Designing a nanobody against a Burkholderia surface-adhesin E family protein

The target is a surface-adhesin E family protein from an unclassified Burkholderia, or possibly one domain of it.

Target sequence: MKRLFAPVLVSMVLVGTAHSANWQELTRGDHVRLLVDLGSMKFDSAGFVRAWVKWEYDSPQTWTENIRYKTKVVQYNIDCRGGRFDNPAGYIYRSDGTVATSWDLPSPMKSIVPDSVADVVTTGLCAGSR

Starting nanobody, numbered sequentially along the chain: QVQLQESGGGLVQAGGSLRLSCAASGNIDSILWTGWYRQAPGKEREFVAGILLGIVTNYADSVKGRFTISRDNAKNTVYLQMNSLKPEDTAVYYCAVVLRPTLRNGRVYRYWGQGTQVTVSS

Co-folded model of the target and the binder:
């Protein structure tokens, strides 16, 4: 896992105000659940999927450089047939809901590592394309 | 385990309509995705339409605008409304479900119905 603009504050308003987010649980583990925003999710017939996925932890986690967070929201751009993905954008939120860090940096797609979190996410979101 | 029962297939003239049903029973709270696939003789099975978490729909280009997938949560049933049917829609139609994967192993469990024949005459 891993999240512009300066200042970052402007981007946050647009995620939730242009349309209603519709967070639905995709899967969970012992201390975390993963949700997908069905409100902004996109598919195409070539097997590409774009979606925002949220990690909700039950206790604070450490991000790079000792940033503490409890919520992570990451965009997935998935080539379901090619078995590749990237995370072109993301937001890391502190327990109080403020943005601790973010990114908006498209990168070349990478292979899905078996048994990784990416494998679980992409397997679930790609069910109709495989 | 999930069990699927398809119904609603049959013979129809071109331009006609049919509604397929896929009734699910068993561990239905774990269903992530329900989809319709079809297979014509001598061809590979192809995706037709699907619904994610009962909400987000997706369609193959060949059926977009003519077919509608929907879910009745009270009956645990997914429907495929097929309008403006063409002879090239002739196939066995299969319902499939995918269960939510877990974070522990990532395995995807998929269950198939036995299929229902749709025949569109010209």
């Amino acid at each position: 896992m891993k999240r512009l603009f300066a200042p970052v504050l402007v981007s946050m308003v647009l995620v939730g105000t242009a349309h209603s987010a519709n967070w639905q649980e995709l899967t969970r583990g012992d201390h975390v659940r993963l949700l997908v925003d069905l409100g902004s999710m996109k598919f195409d017939s070539a097997g590409f999927v774009r979606a925002w996925v949220k990690w909700e932890y039950d206790s604070p986690q450490t991000w790079t450089e000792n940033i503490r967070y409890k919520t992570k929201v990451v965009q997935y751009n998935i080539d379901c047939r090619g078995g590749r993905f990237d995370n072109p954008a993301g937001y890391i939120y502190r327990s109080d809901g403020t943005v601790a860090t973010s990114w908006d940096l498209p990168s070349p797609m990478k292979s899905i590592v078996p048994d990784s979190v990416a494998d679980v996410v992409t397997t679930g979101l790609c069910a109709g394309s495989r | 385990q999930v069990q699927l029962q398809e119904s609603g297939g049959g013979l129809v003239q071109a331009g006609g309509s049919l509604r397929l049903s896929c009734a699910a029973s068993g561990n239905i709270d774990s269903i992530l995705w329900t989809g319709w696939y079809r297979q014509a003789p001598g061809k590979e099975r192809e995706f037709v339409a699907g619904i994610l978490l009962g909400i987000v729909t997706n369609y193959a280009d060949s059926v977009k605008g003519r077919f509608t997938i929907s879910r009745d949560n009270a009956k645990n049933t997914v429907y495929l409304q097929m309008n403006s049917l063409k002879p090239e829609d002739t196939a066995v139609y299969y319902c499939a479900v995918v269960l939510r994967p877990t974070l522990r192993n990532g395995r995807v469990y998929r269950y198939w119905g036995q299929g229902t024949q749709v025949t569109v005459s010209s």

All structures and binding effects described here are computed rather than measured.

Variant 1. Under Arg100Leu, Thr102Tyr and Val108Lys, all in the nanobody's CDR3, the interface is predicted to become weaker. In the starting design, our incumbent, Arg100 hydrogen-bonds to the backbone of target Glu25, Thr102 grazes target Thr27 and Val120, and Val108 rests on target Thr123. The variant cannot be placed reliably, so its contacts are unknown. A leucine side chain cannot donate a hydrogen bond, which may matter at 100, but any of the three mutations could be responsible.

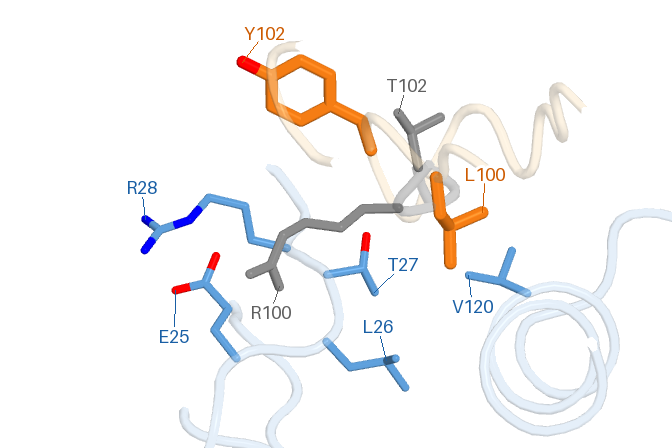
Arg100Leu and Thr102Tyr near target Glu25, Thr27 and Val120, with old side chains gray, new ones orange and target residues blue. Here and below, any dashes link polar atoms that lie close in one sampled model; the text goes by what most predictions agree on, which may be fewer bonds.

Variant 2. Should Trp33Phe in CDR1 and Ile55Leu in CDR2 be made, predicted recognition of the target continues essentially unaltered. Phe33 lies against target Ala127 and Gly128, as tryptophan does, and Leu55 keeps the contacts with target Gln24 and Leu38. Both mutations preserve side-chain character, although opposing effects could be hiding within the pair. The incumbent stays.

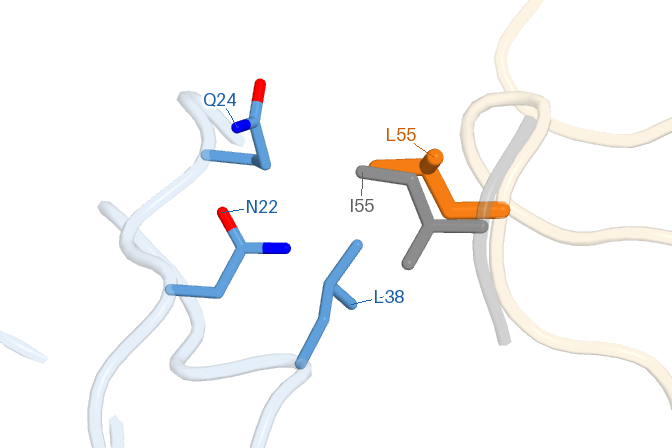
Ile55Leu beside target Asn22, Gln24 and Leu38.

Variant 3. Leu52Glu in CDR2, with Arg104Tyr in CDR3, makes predicted binding weaker. The incumbent's Leu52 touches target Met41, and its Arg104 forms a salt bridge with target Asp30. No trustworthy complex emerges for the variant. A carboxylate is costly to strip of water beside a hydrophobic surface, and tyrosine cannot form a salt bridge, so either mutation is a plausible cause.

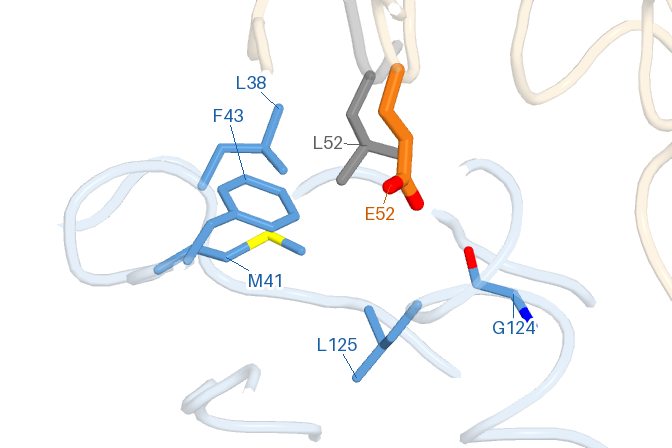
Leu52Glu among target Leu38, Met41, Phe43 and Leu125.

Variant 4. Under Arg100Tyr and Leu103Tyr, the modelled interface becomes weaker. The incumbent's Leu103 nestles among target Thr27, Arg28, Gly29, Leu34 and Val120, where an aromatic ring may be too bulky. The arginine that bonds to the backbone of target Glu25 is also gone. Since the variant's position on the target is uncertain, both explanations remain conjecture.

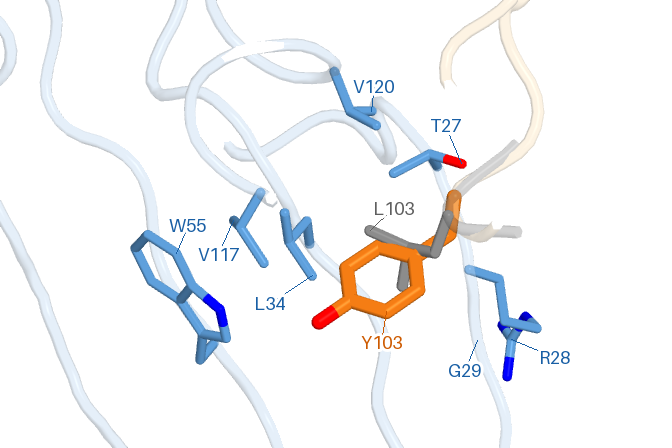
Leu103Tyr near target Thr27, Arg28, Gly29, Leu34 and Val120.

Variant 5. Should Pro101Leu, Leu103Ile and Arg104Gln be made, recognition is expected to deteriorate. The incumbent's Pro101 sits against target Val120 and Gly124 and makes a backbone hydrogen bond to target Thr27. Proline restricts the backbone, so replacing it may loosen CDR3, while glutamine at 104 removes the charge facing target Asp30. The modelled complex is too doubtful to show what the new residues do, and no single mutation can be blamed.

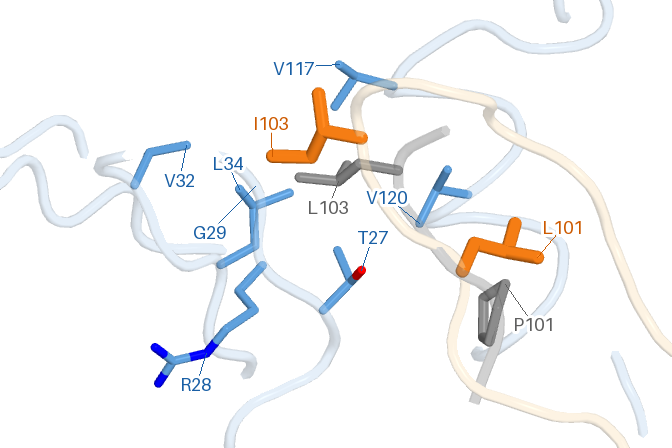
Leu103Ile and Pro101Leu near target Thr27, Arg28, Leu34 and Val120.

Variant 6. Gly106Glu, in CDR3, makes predicted binding no different to speak of. Glycine only brushes target Val120 and Thr123. Glutamate reaches target Asp115, Asp119 and Val120, but brings its negative charge close to both aspartates. Added packing and repulsion may roughly cancel. The starting design remains the incumbent.

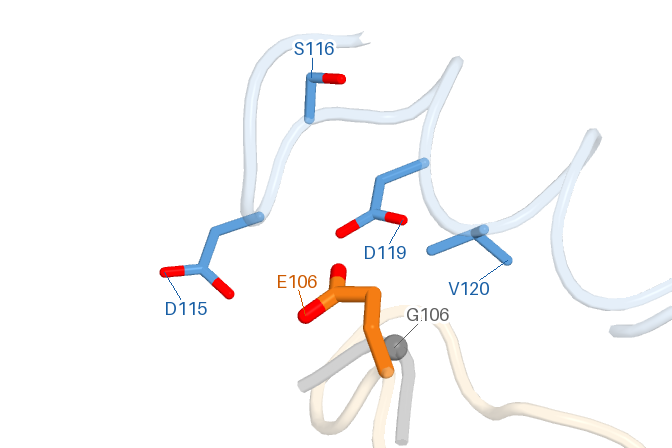
Gly106Glu beside target Asp115, Asp119 and Val120.

Variant 7. Under Ile55His, Arg100Leu and Gly106Gln, the computed interface becomes weaker. These mutations put a polar ring where isoleucine meets target Gln24 and Leu38, remove the arginine facing target Glu25, and add a side chain near target Val120. No dependable arrangement is found. Notice that every variant replacing Arg100 has lost ground, which suggests that it matters, though other mutations have always accompanied the replacement.

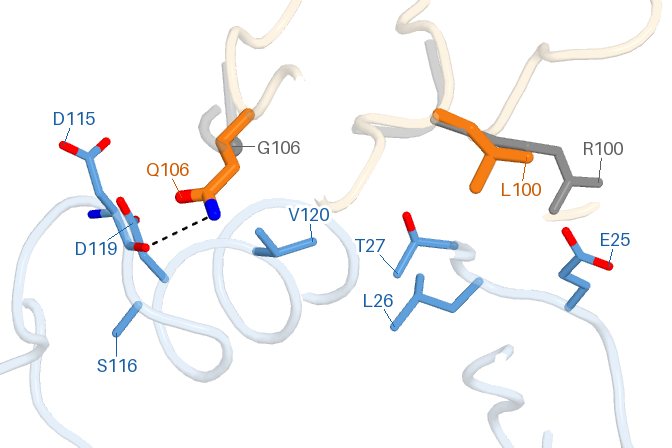
Gly106Gln and Arg100Leu near target Glu25, Thr27, Asp119 and Val120.

Variant 8. Should Leu103Ile be made alone, predicted recognition improves greatly. Isoleucine keeps the packing against target Arg28, Gly29 and Leu34, gives up Val120, and makes a backbone hydrogen bond to target Thr27. Nearby, Arg100 gains a bond to the backbone of target Leu26, Pro101 reaches target Thr123, and the backbone of Gly106 bonds to target Asp119. Lost are Arg104's salt bridge, Val108's contact with target Thr123, and a hydrogen bond from framework Asp61 to target Ser45. We may infer that the loop settles into a better position in this setting, and that the companion mutations were the likelier trouble in variant 5. This design becomes the incumbent.

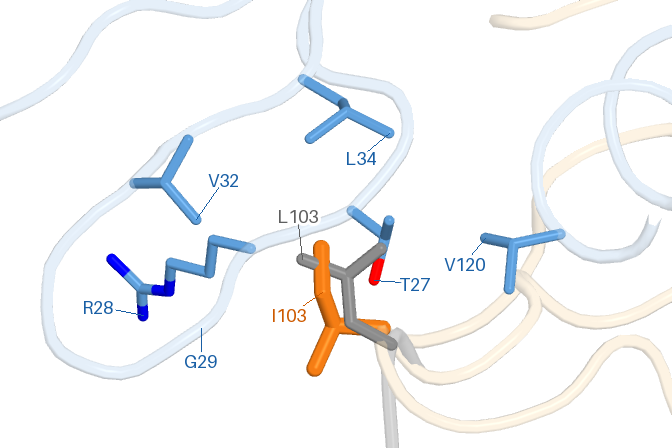
Leu103Ile among target Thr27, Arg28, Gly29, Leu34 and Val120.

Variant 9. Asn58Trp, in CDR2, makes predicted binding much weaker. Asparagine lies against target Phe43, and one might imagine an aromatic ring pairing well there. Yet the variant finds no convincing placement, perhaps because there is too little room for an indole. This time the loss belongs to a single mutation, even if its mechanism is uncertain.

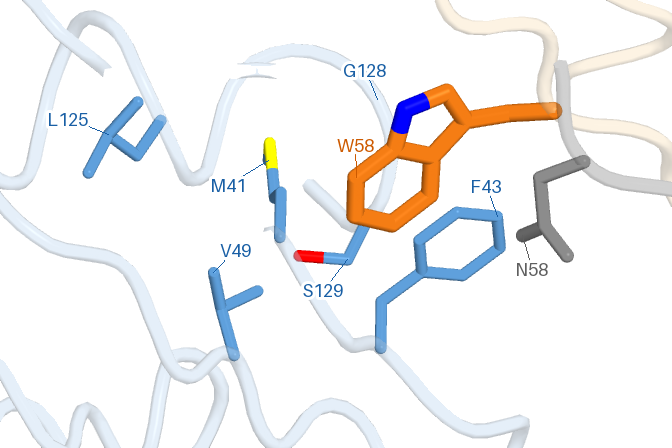
Asn58Trp near target Met41, Phe43, Leu125 and Gly128.

Variant 10. Under Leu52Tyr and Val56Ala, both in CDR2, the interface is predicted to become stronger. Where Leu52 touches only target Met41, tyrosine spans target Leu38, Met41, Leu125 and Ala127 and hydrogen-bonds to the backbone of Gly124, Leu125 and Ala127. Its ring suits a hydrophobic surface, and its hydroxyl suits exposed backbone. Ala56 keeps target Leu38 and trades Phe43 for Met41, possibly leaving room for the ring. Arg110 loses a bond to the backbone of target Arg130. The two mutations share the credit, and both pass into the new incumbent.

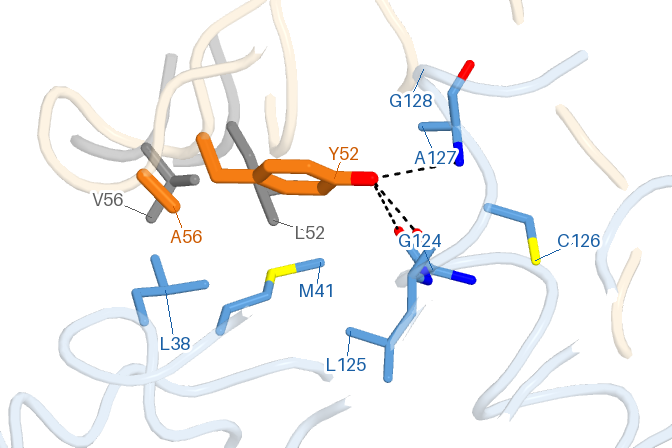
Leu52Tyr and Val56Ala near target Leu38, Met41, Gly124, Leu125 and Ala127.

Variant 11. Should Ile103Leu, Gly106Ala and Val108Glu be made, modelled recognition improves. Val108 has only a marginal contact with target Thr123, whereas glutamate forms a salt bridge with target Arg130. Ala106 keeps glycine's backbone bond to target Thr123 and adds packing against Asp119 and Val120. The restored Leu103 touches target Thr27, Arg28, Leu34 and Val120, giving up Gly29 and the backbone bond to Thr27. Given variant 8, we should not conclude that leucine is superior: the other mutations may outweigh the reversal, or the preference may depend on context. All three are carried into the incumbent.

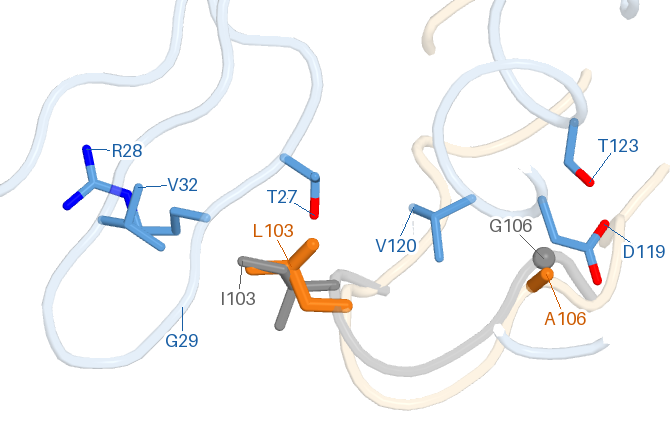
Ile103Leu and Gly106Ala near target Thr27, Arg28, Asp119, Val120 and Thr123.

Variant 12. Ala106Ser leaves predicted binding about the same. Serine retains alanine's contacts and adds a hydrogen bond to target Asp119. Such a bond often yields little, because both partners must give up bonds to water, and that may be the case here. The incumbent keeps alanine.

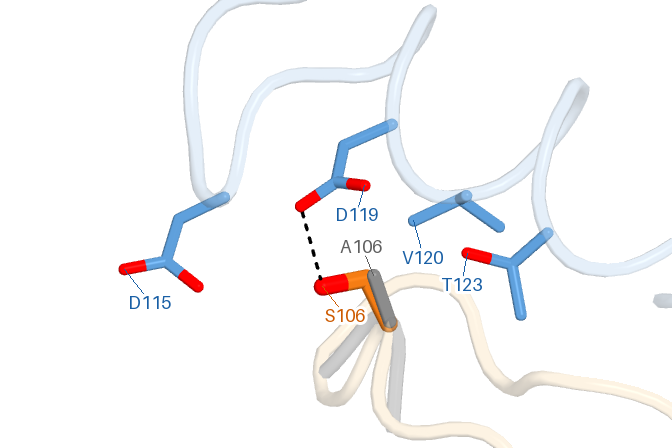
Ala106Ser beside target Asp115, Asp119, Val120 and Thr123.

Variant 13. Under Tyr52Ile, Ile55Val and Glu108Val, the interface is expected to become weaker. Ile52 still touches target Leu38, Met41 and Phe43, but loses Leu125, Ala127 and tyrosine's bonds to the target backbone. Val55 keeps target Leu38 while losing Asn22 and Gln24, and Val108 cannot pair with target Arg130. In CDR3, Leu103 gains target Gly29 and Pro101 loses target Leu26. Each mutation removes something, so we cannot apportion the loss, and the incumbent stands.

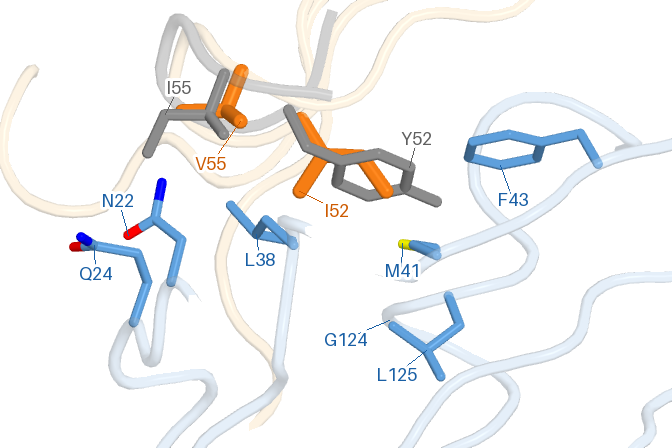
Tyr52Ile and Ile55Val near target Gln24, Leu38, Met41, Phe43 and Leu125.

Variant 14. Should Ile55Leu be made alone, computed recognition improves. The local contacts do not explain this, since leucine keeps target Gln24 and Leu38 and loses Asn22. The gains lie elsewhere: framework Phe47 meets target Gly128, Tyr52 packs against target Gly124, and Glu108 reaches target Thr123. Perhaps the nanobody seats itself a little differently. The same mutation brought no net gain in variant 2, where it accompanied Trp33Phe and preceded Tyr52, so its value may depend on its surroundings. Leu55 joins the incumbent.

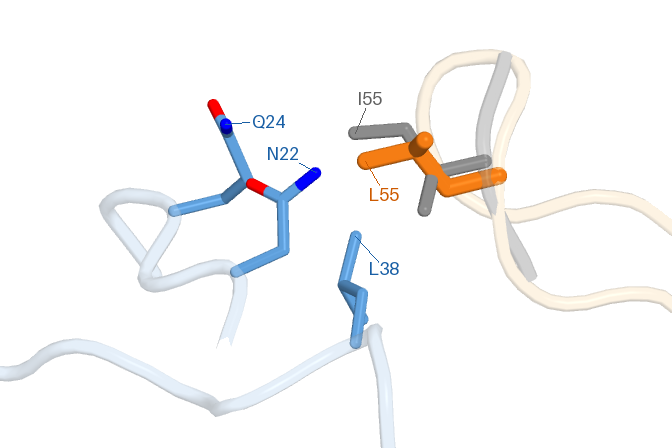
Ile55Leu beside target Asn22, Gln24 and Leu38.

Variant 15. Leu55Val makes predicted binding weaker. The shorter side chain touches target Asn22 and Leu38 but no longer Gln24. Phe47 loses target Gly128, Tyr52 loses its packing on target Gly124, and framework Tyr37 loses a bond to the backbone of target Arg130. New contacts, of Trp33 with target Phe43 and of Tyr52 with target Ala127 and the Gly128 backbone, apparently do not compensate. Leucine's reach seems useful here, and the incumbent retains it.

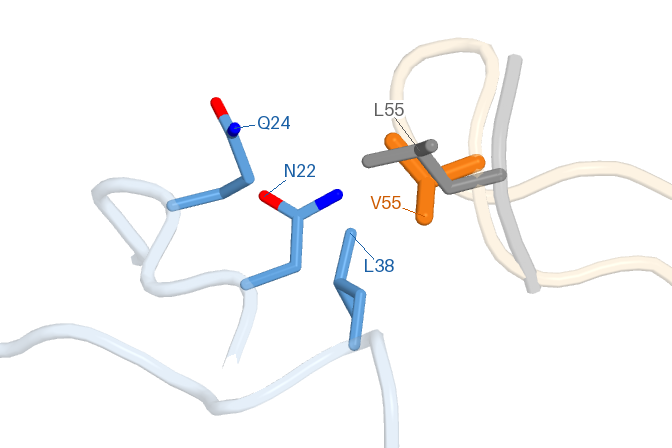
Leu55Val beside target Asn22, Gln24 and Leu38.

Variant 16. Under Tyr52Leu and Ala106Gly, the modelled interface becomes weaker. Leu52 touches only target Met41, forfeiting tyrosine's broad packing and hydrogen bonds. Gly106 keeps its backbone bond to target Thr123 but loses Asp119 and Val120. Phe47, Leu53 and Ala56 also shed contacts, while Arg100 and Leu103 gain some. The larger structural loss is at 52, making it the likelier cause, though the pair is not separated.

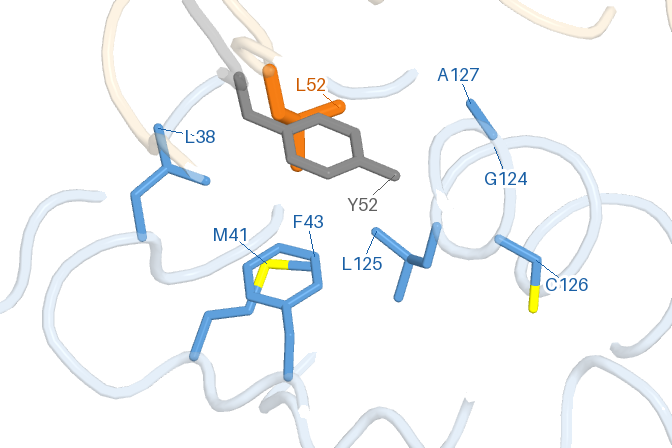
Tyr52Leu among target Leu38, Met41, Phe43, Gly124, Leu125 and Ala127.

The best design overall is variant 14, carrying Leu52Tyr, Ile55Leu, Val56Ala, Gly106Ala and Val108Glu relative to the start. It is predicted to bind far better than the starting nanobody, with a confidently modelled interface.

Final sequence: QVQLQESGGGLVQAGGSLRLSCAASGNIDSILWTGWYRQAPGKEREFVAGIYLGLATNYADSVKGRFTISRDNAKNTVYLQMNSLKPEDTAVYYCAVVLRPTLRNAREYRYWGQGTQVTVSS

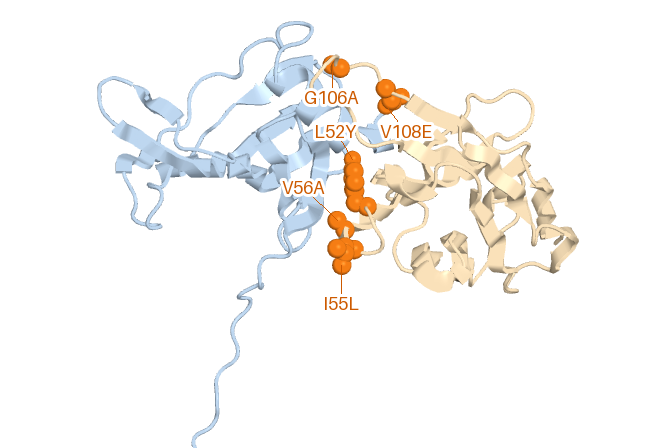
The whole final complex, with the target pale blue, the nanobody pale orange, and side chains that differ from the start as orange spheres.

What does this target want from a binder? In CDR2, the predictions favor tyrosine at 52, covering target Leu38, Met41 and Phe43 while bonding to the backbone of the helix around Gly124. They favor it in the company of a small residue at 56 and leucine at 55, against target Gln24 and Leu38. In CDR1, Leu32 and Trp33 supply further hydrophobic contact with that helix.

In CDR3, the favored designs keep Arg100 and Pro101 along the target strand from Glu25 to Thr27, and Arg110 at the backbone of target Ala127. They have leucine or isoleucine at 103, alanine or serine at 106 beside target Asp119 and Val120, and glutamate at 108 opposite target Arg130. The salt bridge from Arg104 to target Asp30 appears dispensable.

The predictions argue most directly against tryptophan at 58 and valine at 55, and show no benefit from glutamate at 106. On the less certain evidence of combined mutations, they also discourage an acidic or aliphatic residue in place of Tyr52, tyrosine at 103, and replacing Arg100 or Pro101.